A tyrosine on a strand of the target, an SIS domain-containing protein from Lactococcus, marks the site considered here. It shares this surface with leucines and with charged side chains on neighboring helices and loops. The binder is an 82-residue minibinder.

Target sequence: MNAHKHILLKNFDLIDKEREMKVVQLMQRVKSVNFYALDQTGLLTKMYVKSLFALDDKFQFYEYQQEMKKKILSSSHEVFFFVSLSGETPSVLELAELAKSRNHKLISLTNLTENSLVQIADIPLYCLTQKEEVNGYDTTDKTPLLLVLQSLYYTYRGILHI

Starting binder sequence: DDDDVEEFVALAKGLDKEELPKEAIEFLRKKGNPFADFLESNFDDDDISAPSLLRFYDSTKKNSPTNRKLAVAFIRFFILKD

Computed backbone of the complex, before any changes:
């Protein structure tokens, strides 16, 4: 319990309000904001995108790589938001490189590490997690992802004056 | 290189996180890491924070992966006290 509290408190210190405002202002200026993430990270991200969708239907979550690829190729000057704790997820990196080549703006959310996704992103966001595994299954506490996404939600809601 | 990062982590684990980490900054300086100069120039500011250091870190995308890993390690151990 105490270790979880300390990790969460450190994540609050990591939140960059200036950067979050820049992200939110970028989201406001574009026609669509398109999220992609896999597995448990994808489930948590999708849940949060549904909350954003209630505020504005420009927020979309893409579960499948090929659907995201189609969106990237059929549009220009949109925002693509990739969530990957390692920053090394192959399908995420492939889509991020493709989106970059199409002059889209890229936002990333990863652990605070030097990673490939951060190198591609226009605006990197960070959280702190501690890798944990039971029987080969990833049991890493992903509450830090939620803290960052929730902070962005309220920041976006704030510029809408609601 | 990865050996440098492991050496830095071992150093950091032995240091008192409540004091100015001069030994850690000197390690970064010896490696030519621009974070050392930034830290020394800005430590008189009461507002040195994880966000401000991360903004500087992100501005150094051209630096070697090892130098960027060292900067991340510094932020985690001495600013976030991880």
């Amino acid at each position: 319990m105490n270790a979880h509290k300390h990790i969460l408190l450190k994540n609050f210190d990591l939140i960059d309000k200036e950067r979050e405002m820049k992200v939110v202002q970028l989201m406001q200026r574009v026609k669509s904001v398109n999220f992609y993430a896999l597995d448990q990270t994808g489930l948590l991200t999708k849940m949060y995108v549904k909350s954003l969708f209630a505020l504005d239907d420009k927020f979309q979550f893409y579960e499948y790589q090929q659907e995201m690829k189609k969106k990237i190729l059929s549009s220009s000057h949109e925002v693509f938001f990739f969530v990957s704790l390692s920053g090394e997820t192959p399908s995420v990196l492939e889509l991020a490189e493709l989106a970059k080549s199409r002059n889209h703006k890229l936002i990333s959310l990863t652990n605070l590490t030097e990673n490939s996704l951060v190198q591609i992103a226009d605006i990197p966001l960070y959280c702190l997690t501690q890798k944990e595994e039971v029987n080969g299954y990833d049991t890493t506490d992903k509450t830090p992802l939620l803290l960052v996404l929730q902070s962005l939600y309220y920041t976006y809601r704030g510029i809408l004056h609601i | 290189d990865d050996d440098d990062v492991e050496e830095f982590v071992a150093l950091a684990k032995g240091l008192d996180k409540e004091e100015l980490p001069k030994e850690a900054i000197e390690f970064l300086r010896k490696k030519g890491n621009p974070f050392a100069d930034f830290l020394e120039s800005n430590f008189d500011d009461d507002d040195i924070s994880a966000p401000s250091l991360l903004r500087f870190y992100d501005s150094t995308k051209k630096n070697s992966p090892t130098n960027r890993k060292l900067a991340v390690a510094f932020i985690r151990f001495f600013i976030l006290k991880d």

The binder meets this tyrosine, Y126, and its surroundings mainly through helices 4 and 5. Each round mutates the parent sequence, meaning the best design so far, and is judged against it. All structures and effects come from computed predictions rather than measurements.

## Round 1: K61Y

The binder is changed by K61Y, and what follows for predicted binding is impairment. K61, in a binder loop, hydrogen-bonds to the backbone of target V118 and A121, whereas tyrosine finds no lasting contact. Binder Y57 also loses its hydrogen bond to target E114, while binder K62 gains one to the A121 backbone. A flexible amine probably reaches this backbone more easily than a rigid ring does. K61 stays.

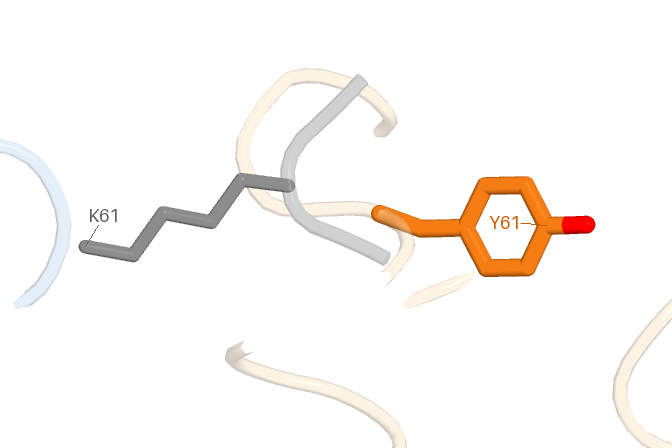
K61Y, with the old binder laid onto the new pose, the old side chain gray and the new one orange; target residues, blue in close-ups, are too distant to appear here. Throughout, dashed lines are the polar contacts of just the one model drawn; a bond that most other predictions lack is treated as absent in the text.

## Round 2: V72N

For the binder in complex with the target, V72N is predicted to reduce affinity greatly. V72, on helix 5, rests against target L112 and T113, and the variant cannot be placed on the target with confidence. A polar amide is presumably costly to bury beside a leucine. The mutation is dropped.

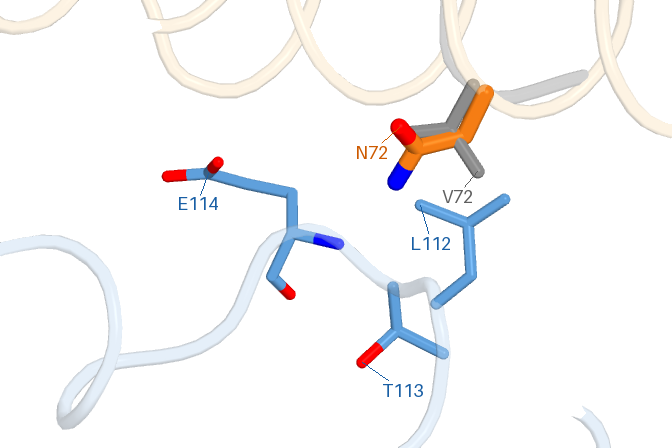
V72N, laid onto the earlier design's pose, with target L112, T113 and E114.

## Round 3: V72Y/K81E

With V72Y/K81E, predicted binding goes down sharply. In the parent sequence V72 lies against target L112 and T113, while loop residue K81 only grazes target K10. The variant has no reliable bound arrangement. Tyrosine may be too large for the valine's space, although the charge reversal could contribute. Neither mutation is kept.

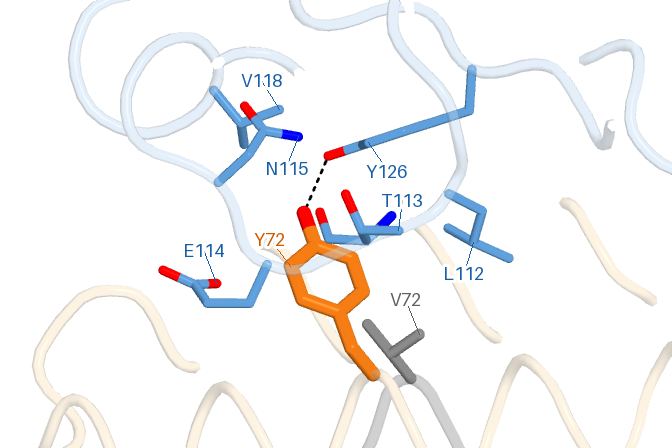
V72Y near target L112, T113, E114 and Y126.

## Round 4: L54K/D58P

Given L54K/D58P, the binder is expected to bind far worse. On helix 4, L54 contacts target L14, L112 and Y126, and D58 forms a salt bridge with target R19 and a hydrogen bond to Y126. The variant's position on the target is uncertain. Lysine brings charge into a hydrophobic patch, and proline removes a carboxylate and may distort the helix, so either could be responsible. The pair is discarded.

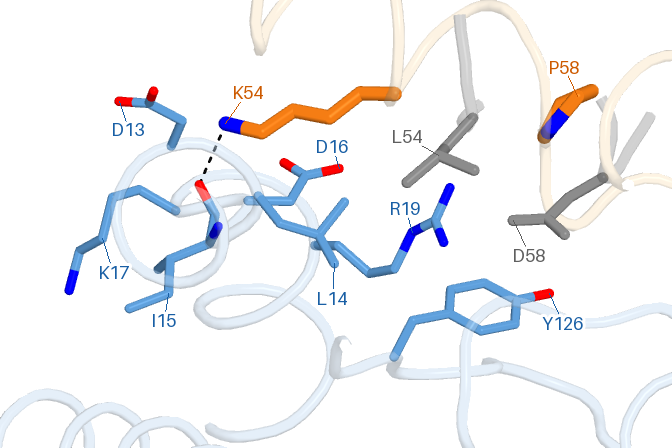
L54K/D58P with target L14, R19 and Y126 among the surrounding residues.

## Round 5: P51H/D82E

The P51H/D82E variant is predicted to bind about as tightly as the parent sequence. P51, on helix 4, touches target D16, whereas histidine contacts and hydrogen-bonds to both D16 and E18. However, binder R55 loses its salt bridge to D16. At the binder's C terminus, the salt bridge from D82 to target K10 gives way to faint contact with H6 and K10. Gains and losses may cancel, and the parent sequence stands.

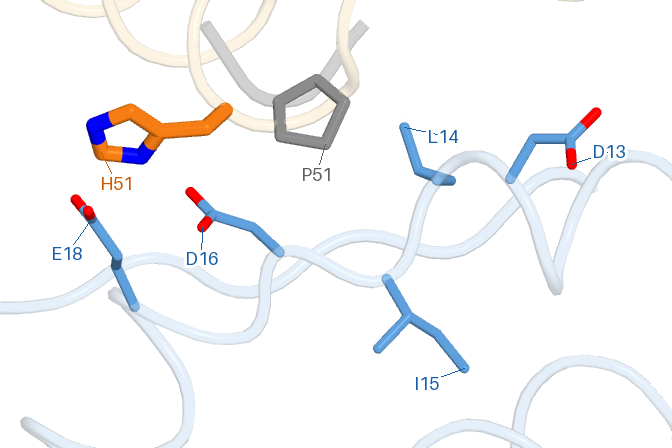
P51H beside target D16 and E18.

## Round 6: A10S

The binder is altered by A10S, and its modelled grip on the target tightens. Binder position 10 lies in helix 1, where neither alanine nor serine makes sustained contact with the target. Elsewhere, binder R76 gains a hydrogen bond to target N111. An indirect effect is possible, but local contacts do not explain the improvement. A10S enters the parent sequence.

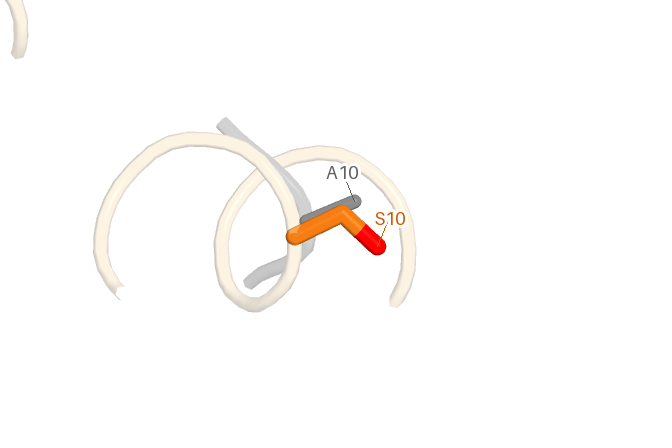
A10S, with no target residue near enough to be drawn.

## Round 7: A50W

The mutation A50W is followed by impairment of predicted binding. A50, on helix 4, scarcely reaches target D13 and L14, and tryptophan lies against both. Meanwhile, binder K61 loses its hydrogen bond to the target V118 backbone, and binder L80 loses contact with target K10. The large ring may gain local contact at the expense of the fit elsewhere. A50 is retained.

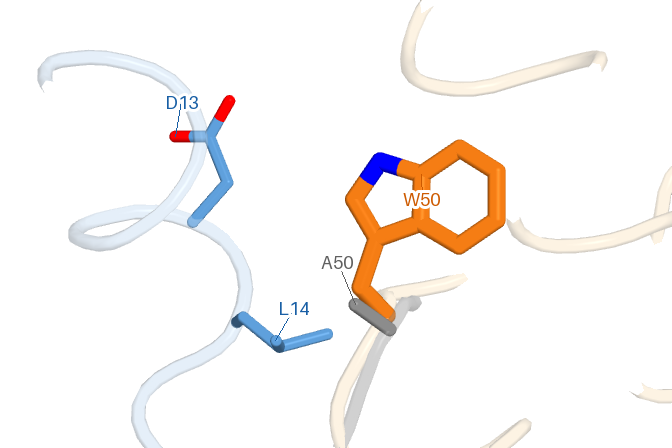
A50W with target D13 and L14.

## Round 8: P51W

In the modelled complex, P51W is a strongly affinity-reducing change. Proline and tryptophan both sit against target D16, so the contacts leave the loss unexplained. Since histidine is tolerated here alongside D82E, the larger and less polar indole may be a poor match for this acidic spot. The mutation is rejected.

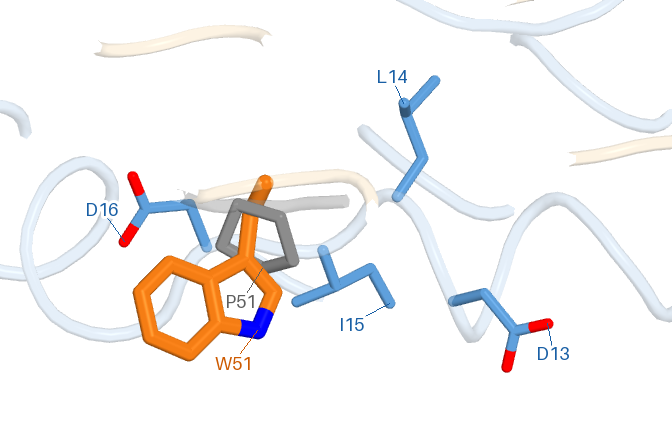
P51W alongside target D13, L14, I15 and D16.

## Round 9: R68N/I75F

With R68N/I75F, both on helix 5, computed binding falls steeply. N68 still touches target E114 but lacks the arginine's salt bridge to it. F75 makes fuller contact with target L112 than isoleucine does, while binder L54 parts from L112 and binder L80 from target K10. The lost charge pair and crowding around L112 are both plausible causes. Neither mutation is carried forward.

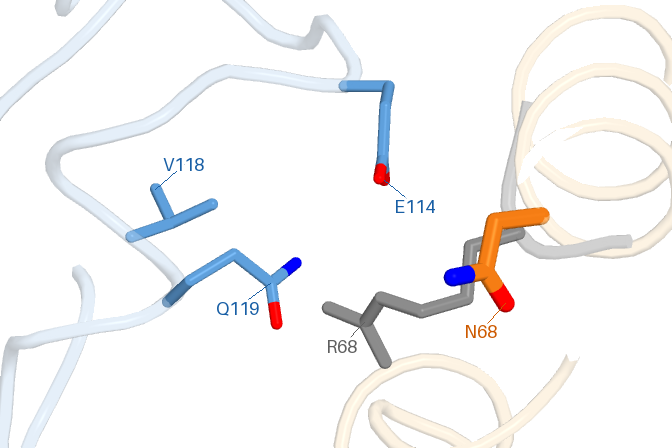
R68N with target E114, V118 and Q119.

## Round 10: Y57F

If the binder is given Y57F, it is expected to bind better. Y57, on helix 4, leans on target Y126 and hydrogen-bonds to target E114. Phenylalanine keeps the ring contact and gives up the hydrogen bond, and binder K61 loses its bond to the target V118 backbone. The hydroxyl may cost more to strip of water than its bond repays. Y57F joins A10S in the parent sequence.

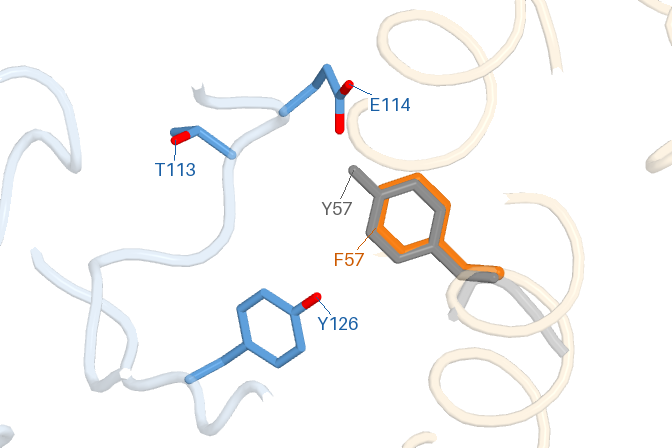
Y57F with target T113, E114 and Y126.

## Round 11: L54Q

The L54Q variant is predicted to bind far less tightly than the parent sequence. Glutamine preserves the leucine's contacts with target L14 and Y126 and adds a hydrogen bond to the L14 backbone. That bond probably fails to offset the burial of an amide in hydrophobic surroundings. Binder K17 also comes close to target K10, which carries the same charge. The variant is set aside.

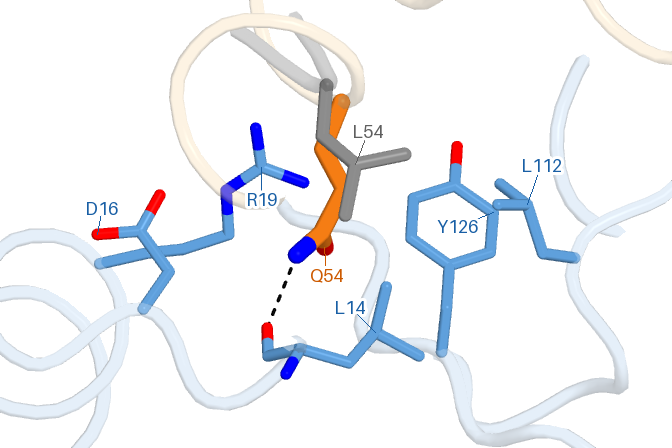
L54Q among target L14, D16, R19, L112 and Y126.

## Round 12: D58L/P65N

The binder is altered by D58L/P65N, and its predicted grip loosens greatly. L58 lies against target R19, P124 and Y126 but cannot reproduce the aspartate's salt bridge with R19. Position 65, on helix 5, only brushes target E114 with either side chain. Binder R76 also loses its hydrogen bond to the target L112 backbone. The missing salt bridge is a likely cause, though the mutations are not tested separately. Both are dropped.

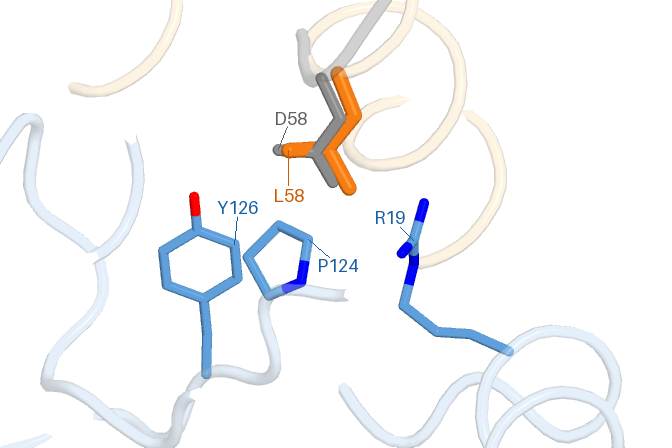
D58L with target R19, P124 and Y126.

## Round 13: K69R/D82Q

Changing the binder by K69R/D82Q has essentially no net effect on predicted binding. At position 69 on helix 5, arginine meets target E114 as lysine does. D82 makes only marginal contact with target H6 and K10 in this parent sequence, while Q82 forms a backbone hydrogen bond with K10. Both positions appear tolerant of these substitutions, which are not adopted.

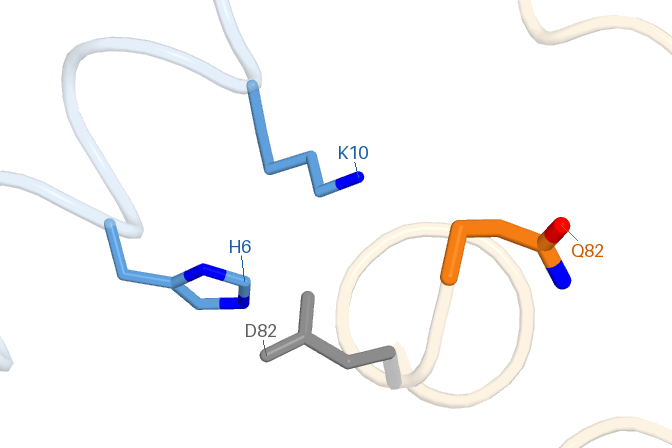
D82Q with target H6 and K10.

## Round 14: V72K

For the complex, V72K is computed to be a severely affinity-reducing change. Valine contacts target L112 and T113. Lysine leaves L112, forms a salt bridge with target E114, and hydrogen-bonds to Y126 and the T113 backbone. Binder L54 and K61 lose contact with target L14 and Q119, respectively. Together with the asparagine and tyrosine variants, this suggests that a small nonpolar side chain matters more here than added polar bonds. V72 stays.

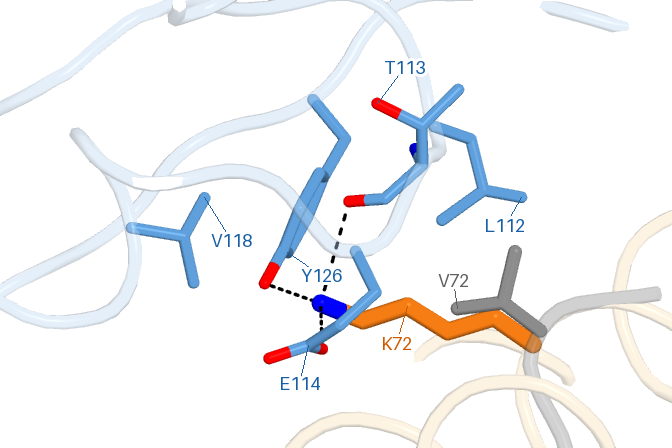
V72K among target L112, T113, E114, V118 and Y126.

## Round 15: P51V/L54V

With P51V/L54V, predicted binding goes up. V51 keeps the proline's contact with target D16. At position 54, contact with target L14 and Y126 becomes contact with L112 and Y126. Binder A50 now settles against target D13, and binder F57 against target E114. Helix 4 may seat more snugly while position 54 remains hydrophobic, but neither mutation can be credited alone. Both enter the parent sequence.

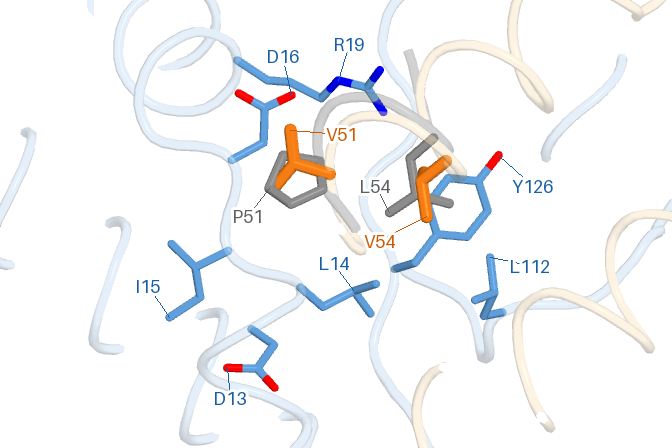
P51V/L54V with target D13, L14, D16, L112 and Y126 among the nearby residues.

## Round 16: D16S/K69R

Given D16S/K69R, the binder is expected to bind much as before. The binder's own position 16, in a loop, has no persistent target contact as aspartate or serine, and R69 again preserves the contact with target E114. Binder K17 approaches the like-charged target K10 and binder I79 loses contact with that lysine, without evident net cost. The parent sequence is unchanged.

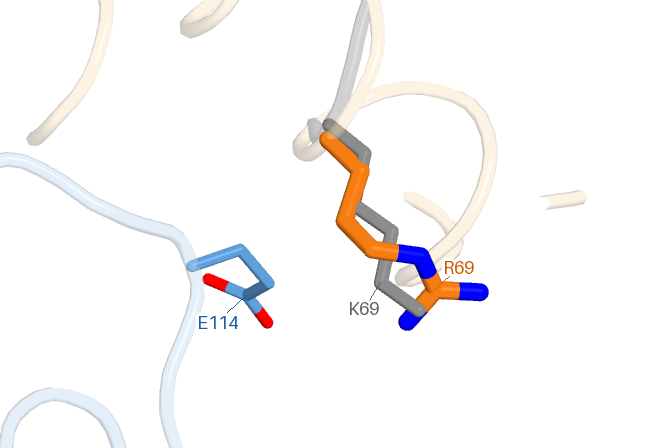
K69R beside target E114.

## Round 17: R68W

The R68W variant is modelled as binding much less tightly than the parent sequence. Tryptophan lies against target E114 and Q119 but forfeits the arginine's salt bridge with E114. Binder F57, V72 and L80 also lose contact with target E114, L112 and I7, respectively. As with R68N/I75F, the result is consistent with a need for positive charge here, although bulk may also disturb the fit. R68 is kept.

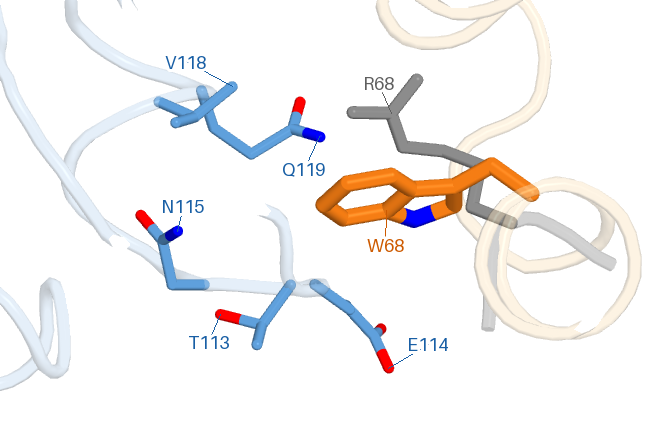
R68W with target T113, E114, N115, V118 and Q119.

## Round 18: D1S

The binder is altered by D1S, and its predicted grip stays about as it was. Neither side chain engages the target steadily from this N-terminal loop position, which fits the neutral outcome. The mutation is not taken up.

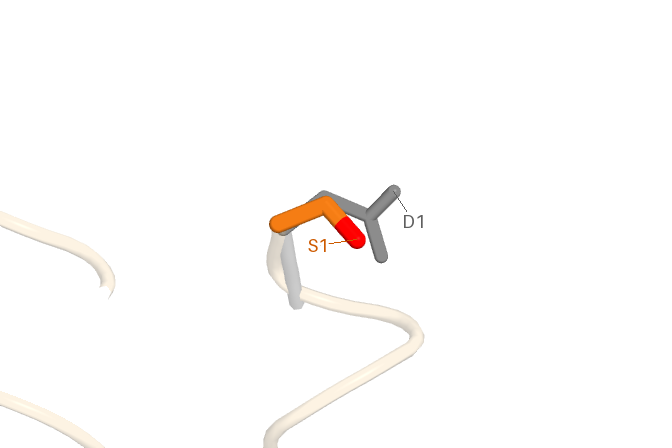
D1S, with no target residue close enough to appear.

## The resulting design and the target's preferences

The best design overall carries A10S/P51V/L54V/Y57F. It is predicted to bind far better than the starting binder, and its interface is modelled with confidence.

Final binder sequence: DDDDVEEFVSLAKGLDKEELPKEAIEFLRKKGNPFADFLESNFDDDDISAVSLVRFFDSTKKNSPTNRKLAVAFIRFFILKD

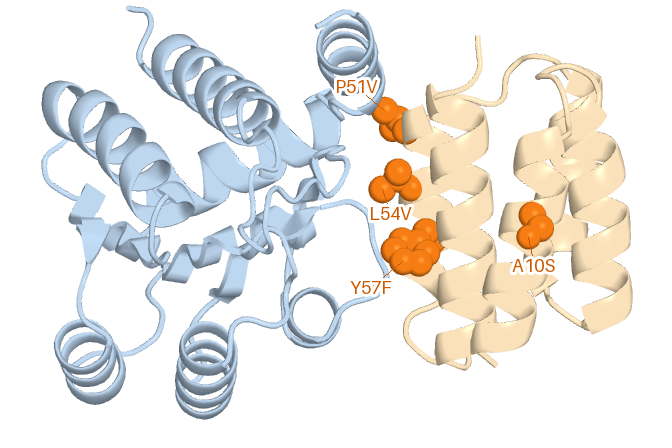
The whole final complex, with the target pale blue, the binder pale orange and the side chains that differ from the start as orange spheres.

The predictions favor a compact nonpolar center over target L112, T113 and Y126, supplied by binder V54, F57 and V72. Position 72 does best with valine among the residues tried, position 54 with an aliphatic side chain, and position 57 with an aromatic ring lacking the hydroxyl. Nearby, alanine at 50 and valine at 51 fit against target D13 and D16, with the benefit of V51 seen only together with V54.

Around this center, the predictions favor complementary charges, with binder D58 opposite target R19 and binder R68 opposite target E114, and a lysine at 61 to reach the backbone of target V118 and A121. Binder R55 pairs with target D16 and E18, binder R76 hydrogen-bonds to target N111 and the backbone of L112 and T129, and binder I79 and L80 rest against target K10, although no mutation tests these positions. Serine is favored at binder position 10 for unclear reasons, while the substitutions tried at binder positions 1, 16, 69 and 82 make little net difference.

The changes to avoid, by these predictions, are polar or charged side chains at 54 and 72, tryptophan at 50, 51 or 68, tyrosine at 61, and probably any loss of the charge pairs at 58 and 68. An added hydrogen bond or a broader local contact does not by itself improve predicted binding to this target.